The binder covers a patch of the ribosome maturation factor RimM from Gudongella oleilytica where strands meet loops. The strands present mostly nonpolar side chains, while the loops around them mix glycines and alanines with polar, charged and greasy residues. All structures and binding effects here are model predictions, so experiments might show something different.

Target sequence: MGYTAIGKITNSHGVKGDIKIFPLTDDPDRFFSLKKAYIGEIKEEVLPEEPRIHKGMVLMRLKGLEDINKILRFKGQYIYVLDDDRIKLPEGRYFISDLIGCEVYDMTERKLGTIKDVLQGAANDVYVIDGGNGMEYLIPAVERFIVSVSIADKRIQVDPIEGMIE

The starting design is a helical minibinder of 69 residues: RGIDDFSSEQIINMLALVGANYMTEEDLKELYKIHNELMRGEEESFEKLKKLAEKYRSVLEEEHPEEFQ

Residues numbered above 100 here belong to the target, and the rest to the binder. On the binder's first helix, Asn13 and Leu17 rest on Leu119, Leu17 also meets Val126, Ala20 sits against Pro140, and Asn21 hydrogen-bonds to Asn124. The second helix lays Leu28, Tyr32, His35, Asn36 and Met39 across the target, between salt bridges from Glu25 to Arg144 and from Arg40 to Glu166. Each variant is compared with the parent, the best design up to that point.

Y32W is predicted to impair binding. The binder's Tyr32 lies against Leu138, Gly163 and Met164 and hydrogen-bonds to the Leu138 backbone. Tryptophan keeps Gly163 and Met164 but trades Leu138 for Pro140 and Ile161, while Leu28 loses its hold on Ile161. The larger ring seems to sit differently, at its neighbour's expense.

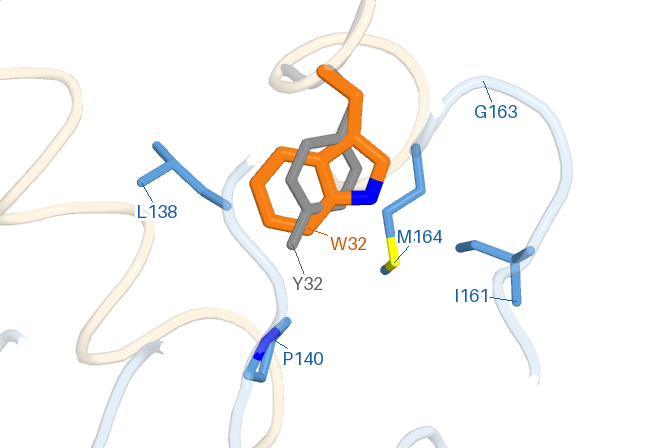
Y32W beside the target's Leu138, Pro140, Ile161, Gly163 and Met164, with the old side chain gray, the new one orange and target residues blue. Only one of the repeated predictions is pictured each time, with dashes for its possible hydrogen bonds; only those that persist from model to model count as bonds in the text.

L17K+M39R+V59T is predicted to be harmful. Lysine at 17 keeps Leu119 but leaves Val126, its backbone now bonding to Asn124, and Ala20 comes off Pro140. Arg39 gives up methionine's packing on Met135 and Glu136 for a hydrogen bond to the Glu136 backbone and a salt bridge to Glu166. Position 59, on the third helix, has no steady target contact either way. The new polar links may not repay the lost packing, though no one swap can be blamed.

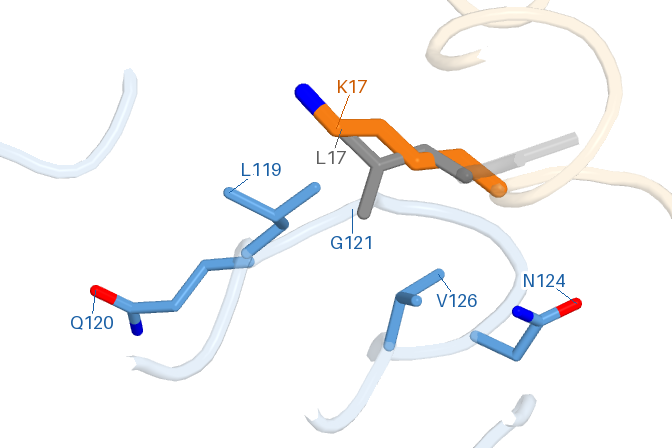
L17K with the target's Leu119, Gly121, Asn124 and Val126.

For E25Q+L28Q+R40E, the prediction is severely impaired binding, and the binder has no reliable placement. The swaps remove the charge that pairs with Arg144, put a polar amide where leucine covers Ile161, and set an acid opposite Glu166. Any of these could contribute.

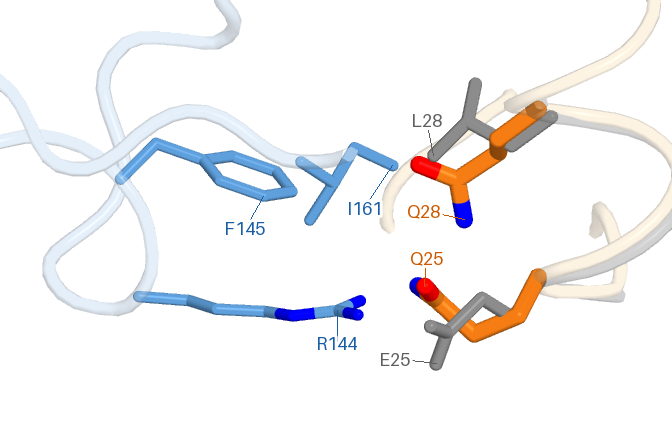
E25Q and L28Q laid onto the parent's pose, near the target's Arg144, Phe145 and Ile161.

M39Q is predicted to improve binding. Near the end of the second helix, glutamine keeps methionine's packing on Met135 and Glu136 and adds a hydrogen bond to the Glu136 backbone. A side chain of similar reach with a polar tip appears to suit this strand, even though Tyr32 loses its bond to Leu138. This variant becomes the parent.

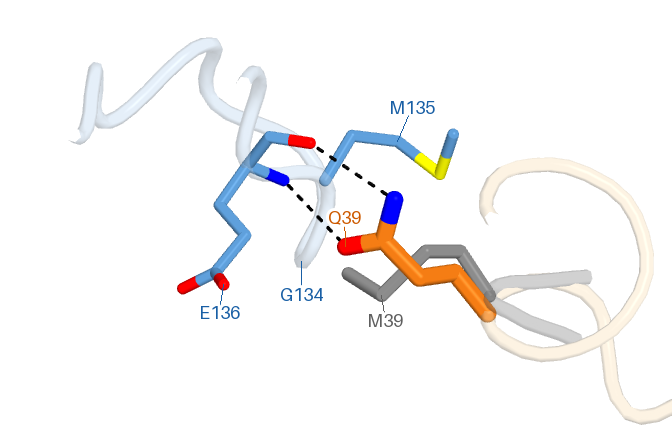
M39Q alongside the target's Gly134, Met135 and Glu136.

L17S is predicted to be harmful. In the parent, Leu17 spans Leu119, Gln120 and Val126. Serine is too short to cover them, and Ala20 also leaves Pro140. Backbone bonds to Asn124 appear, as do polar links from Lys29 to Glu162 and Asn36 to Glu166, but they apparently cannot replace the nonpolar packing.

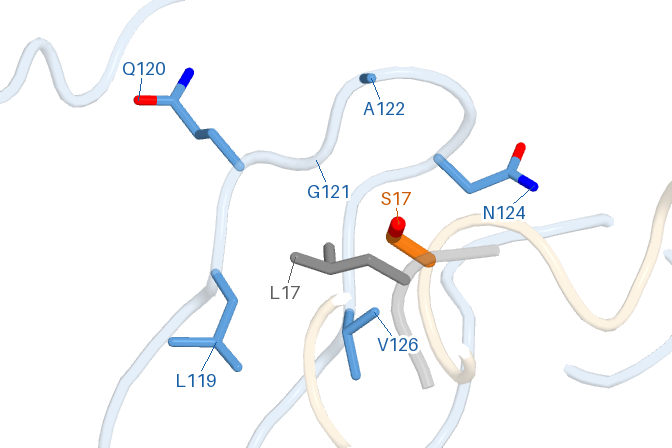
L17S among the target's Leu119, Gln120, Asn124 and Val126.

A16V+Y32R+Q39R is predicted to impair binding greatly. No dependable pose emerges, so only the old contacts offer clues. Valine adds bulk where the binder's Ala16 meets Val126, one arginine brings charge to the largely nonpolar site of Tyr32, and the other replaces the glutamine on Glu136.

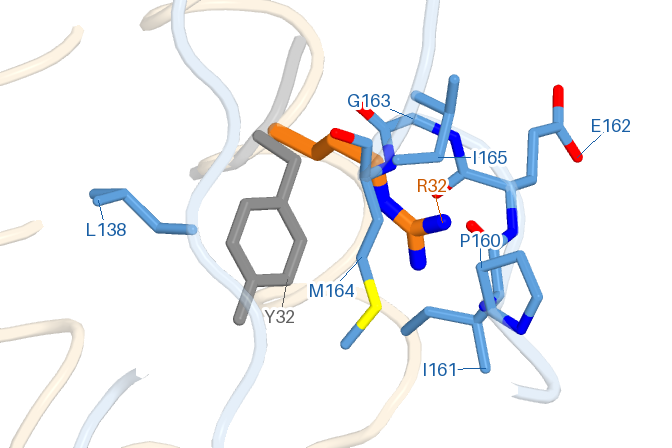
Y32R laid onto the parent's pose, by the target's Leu138, Ile161, Gly163 and Met164.

L17Y+N21K+Y32R is predicted to be very harmful, and the docking is again uncertain. A large ring replaces the leucine on Leu119 and Val126, and lysine replaces the amide bonded to Asn124. Arg32 is shared with the previous variant, which makes it a suspect without isolating it.

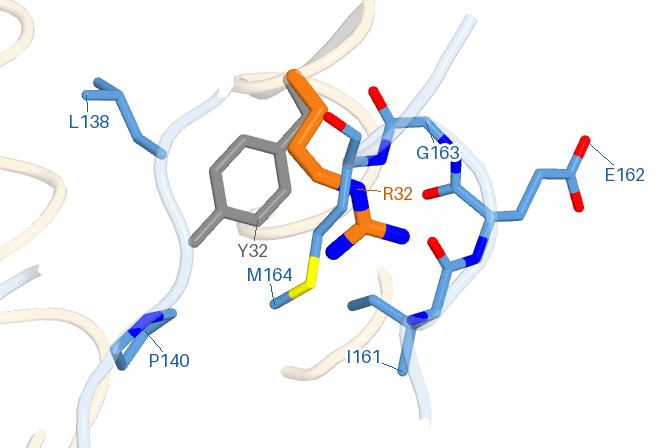
Y32R superimposed on the parent's pose, with the target's Leu138, Pro140, Ile161 and Met164.

On its own, L17G is predicted to impair binding severely. The packing on Leu119, Gln120 and Val126 vanishes with the side chain. The first helix instead makes backbone bonds with Ala123 and Asn124, while Asn21 loses its original bond to Asn124 and Leu28 leaves Ile161. Glycine probably costs more than serine because it fills even less space and tends to loosen a helix.

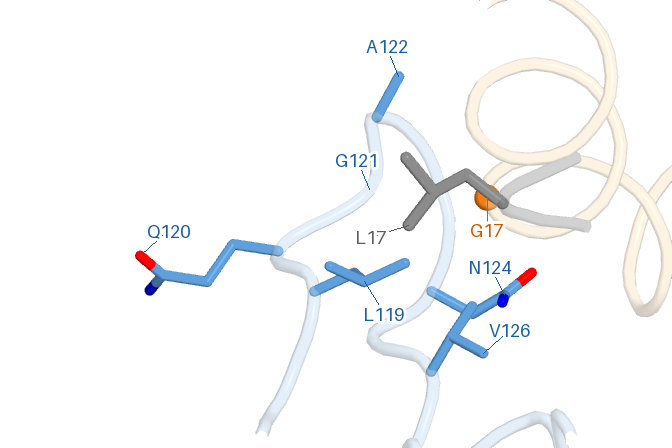
L17G near the target's Leu119, Gln120, Asn124 and Val126.

Q39F is predicted to be harmful. The ring lies on Gly134 and Met135, giving up both the packing and the hydrogen bond at Glu136, and the binder shifts. Leu17, Asn21 and Leu28 pick up contacts, but Ala16 leaves Val126 and His35 leaves Glu136 and Leu138. A rigid ring seems to fit here less well than a slender, flexible chain.

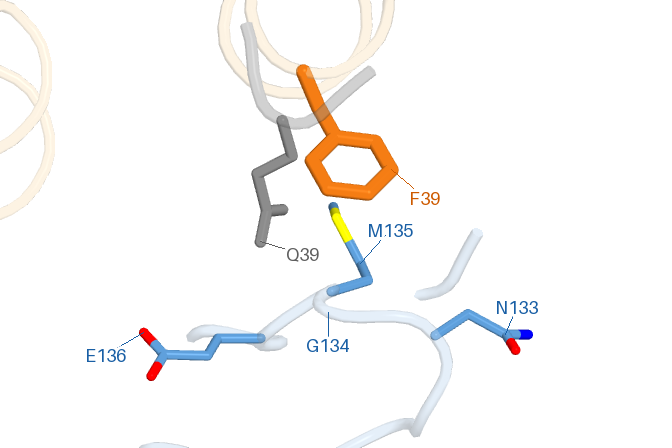
Q39F against the target's Gly134, Met135 and Glu136.

A20S+E25L+Q39D is predicted to impair binding sharply, leaving the binder's position unresolved. Serine puts a hydroxyl where Ala20 meets the nonpolar Pro140 and Val142, and leucine cannot pair with Arg144. Aspartate is shorter than glutamine and brings a negative charge toward Glu136. These possible costs cannot be separated.

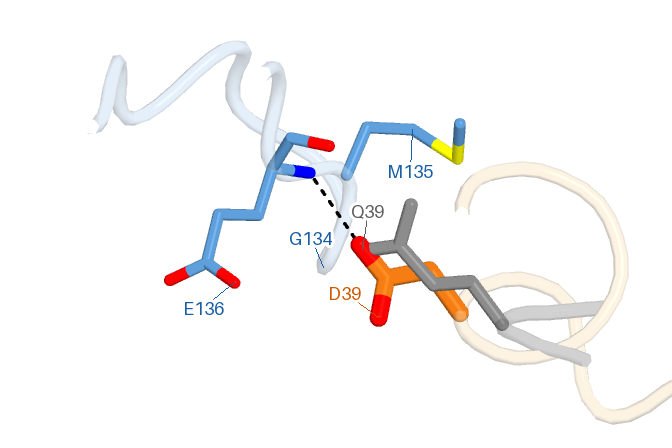
Q39D with the target's Gly134, Met135 and Glu136.

Y32M is predicted to be harmless, with no clear gain. Methionine keeps Leu138 and Met164 but drops the parent's contacts with Ile161 and Gly163. Elsewhere, Leu28 reaches Phe145, Arg40 meets Met135, and Asn21 loses its bond to Asn124. Since methionine stays on Leu138 and tryptophan does not, covering that residue may matter more than having a ring.

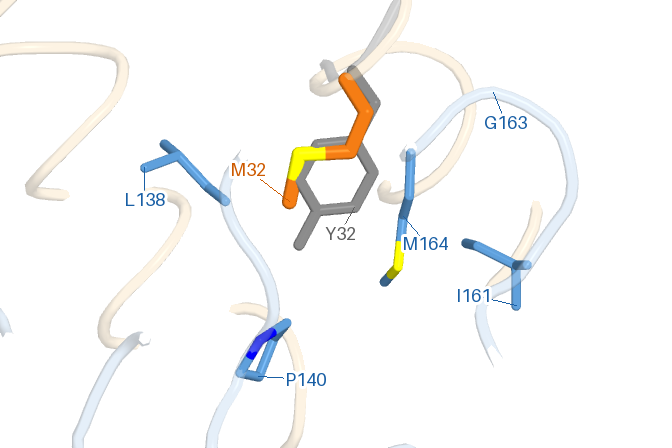
Y32M beside the target's Leu138, Ile161, Gly163 and Met164.

N21K leaves predicted binding essentially unchanged. Lysine rests on Ala123 in place of the hydrogen bond to Asn124, which now bonds with the backbone of Ala16 and Leu17. This loop appears to accept more than one arrangement, and lysine alone is unlikely to explain the result for L17Y+N21K+Y32R.

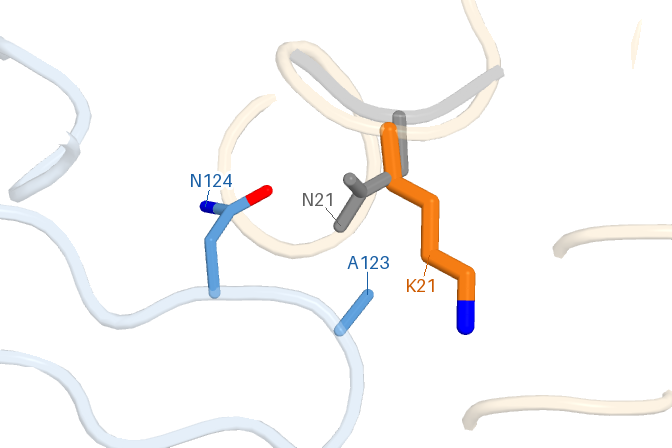
N21K next to the target's Ala123 and Asn124.

L17A+L28E+Q39M is predicted to be highly harmful. Like serine, Ala17 trades leucine's packing for backbone bonds to Asn124, and Ala20 leaves Pro140. Glu28 still touches Ile161 and pairs with Arg144, but Glu25 loses that partner, so the salt bridge merely moves. Met39 keeps its packing without glutamine's hydrogen bond. Several losses probably add up.

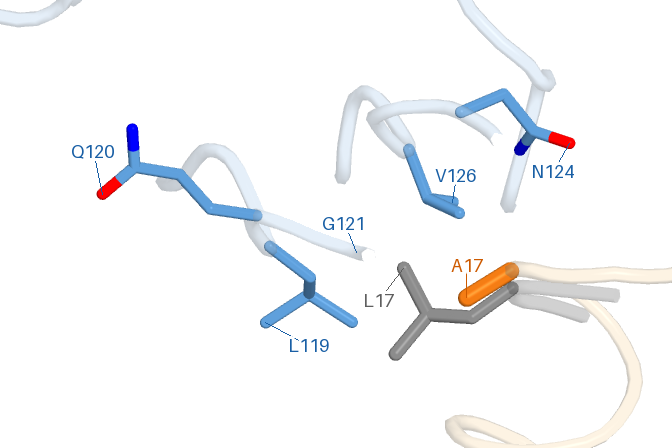
L17A with the target's Leu119, Gln120, Asn124 and Val126.

L28F+L31F+V59T is predicted to be helpful. Where leucine touches only Ile161, Phe28 reaches Phe145, Ile161 and Met164. Position 31 goes from no steady contact to grazing Leu138, and Thr59 stays off the target. Tyr32 regains its bond to the Leu138 backbone and Leu17 adds Asp125, while Lys29 leaves Glu162. Fuller coverage of the nonpolar cluster by Phe28 is a plausible reason, but no variant isolates it. All three swaps pass into the new parent.

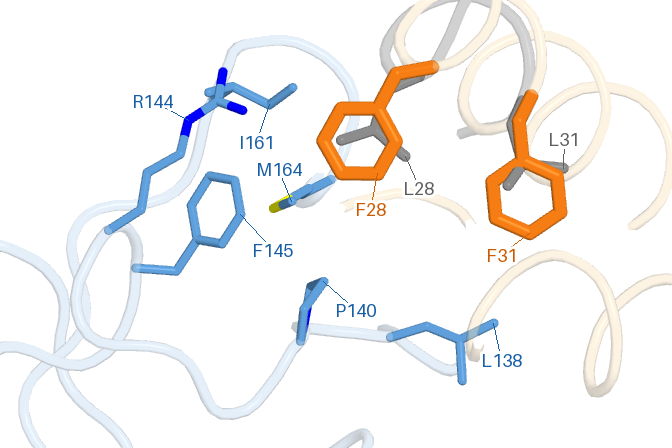
L28F and L31F by the target's Leu138, Phe145, Ile161 and Met164.

Q39Y+R40N+E63Y is predicted to impair binding heavily. Tyr39 only brushes Gly134, abandoning Met135 and Glu136, and Asn40 loses the salt bridge to Glu166. On the third helix, Tyr63 settles on Ala122 and Ala123, which glutamate scarcely reaches, while Leu17 leaves Asp125. The gain at that loop seems too small to offset the losses at the end of the second helix.

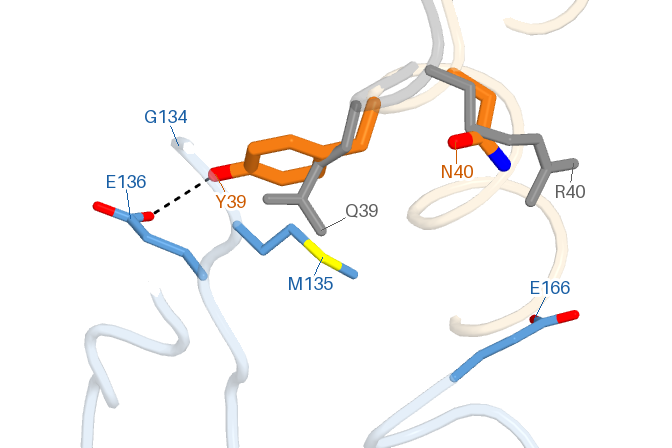
Q39Y and R40N near the target's Gly134, Met135, Glu136 and Glu166.

Q10E+N21H+H64N is predicted to be harmless, though no better than the parent. Binder positions 10 and 64 have no steady target contact before or after. His21, like lysine earlier, exchanges the Asn124 bond for contact with Ala123, and Leu17 loses Asp125. The bond from Asn21 again looks dispensable.

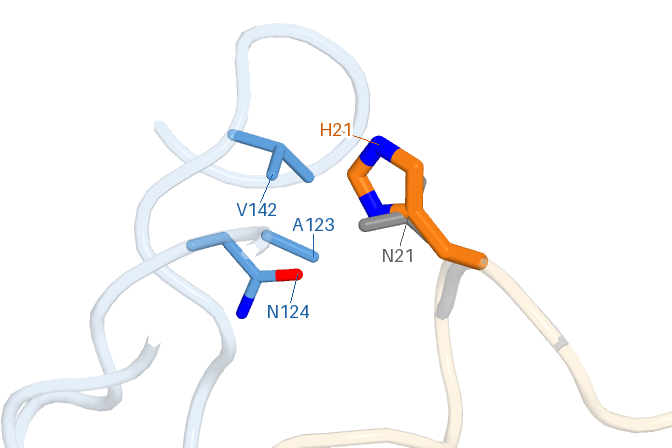
N21H alongside the target's Ala123, Asn124 and Val142.

With N21D+Y22T+Y32K, predicted binding is greatly impaired and no trustworthy pose is found. Aspartate replaces the amide bonded to Asn124, and Tyr22 has no steady contact to lose. Lysine replaces the ring on Leu138, Gly163 and Met164. As with arginine, a charge on this nonpolar surface is a likely problem, although it never appears as a lone swap.

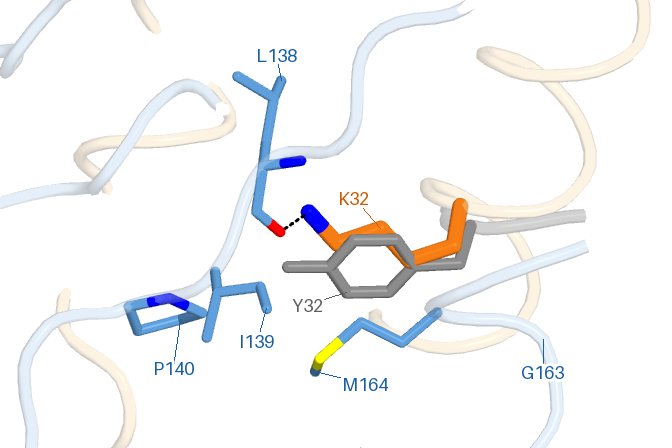
Y32K at the target's Leu138, Pro140, Gly163 and Met164.

N36R is predicted to neither improve nor impair binding appreciably. Arginine keeps asparagine's bond to the Gly163 backbone and its contact with Glu166, and adds a bond to the Glu136 backbone and packing on Tyr137 and Gly163. However, Arg40 loses its salt bridge to Glu166, which may cancel the gain. The parent keeps Asn36.

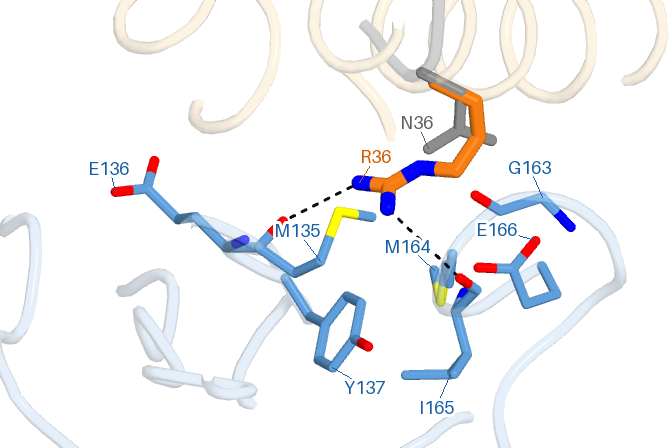
N36R among the target's Glu136, Tyr137, Gly163 and Glu166.

E9R is predicted to be harmless but brings no clear benefit. On the first helix, Glu9 has no steady target contact, whereas arginine forms a salt bridge to Glu136, and His35 gains a hydrogen bond to the same residue. The contacts do not explain why these additions make so little difference, and the parent keeps Glu9.

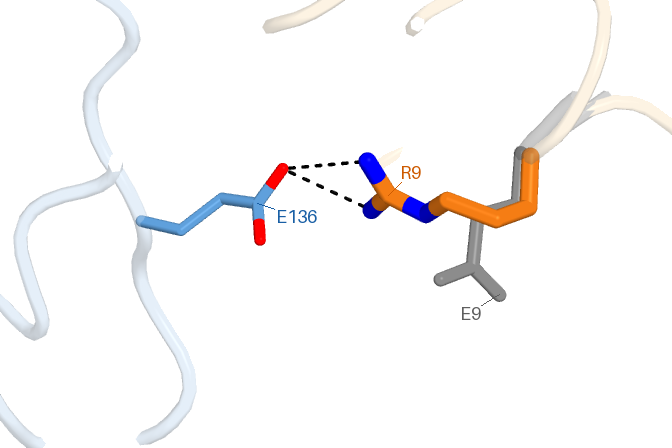
E9R with the target's Glu136.

The best design overall carries L28F+L31F+M39Q+V59T. It is predicted to bind far better than the start, with a confidently modelled interface: RGIDDFSSEQIINMLALVGANYMTEEDFKEFYKIHNELQRGEEESFEKLKKLAEKYRSTLEEEHPEEFQ

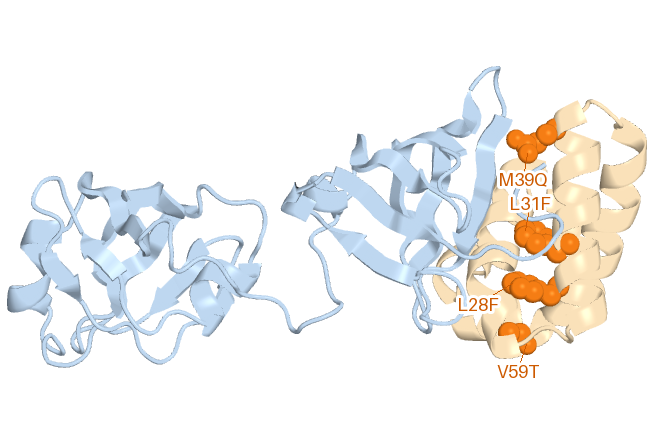
The final complex, with the target pale blue, the binder pale orange and the side chains that differ from the start as orange spheres.

Against this target, the predictions favor nonpolar coverage in two places. Binder position 17 does best with leucine over the target's Leu119 and Val126, with alanines at 16 and 20 resting on Val126 and Pro140. Shrinking it is costly even when new backbone bonds form. On the second helix, the favored design puts phenylalanine at 28 against Phe145, Ile161 and Met164, though its benefit is seen only together with Phe31 and Thr59. Position 32 suits tyrosine or methionine on Leu138. Tryptophan fares worse there, and every variant with arginine or lysine at 32 fares much worse.

Around this packing, the predictions favor glutamine at 39, lying along Met135 and bonding to the Glu136 backbone, and disfavor aromatic rings in its place. Glu25 and Arg40 are worth keeping opposite Arg144 and Glu166, although they change only alongside other swaps, and the Arg40 bridge can be lost without net cost when Arg36 adds contacts nearby. Positions 9, 21 and 36 tolerate the arginine, lysine or histidine swaps that leave the rest of the interface residues intact, but extra polar contacts there bring no predicted gain.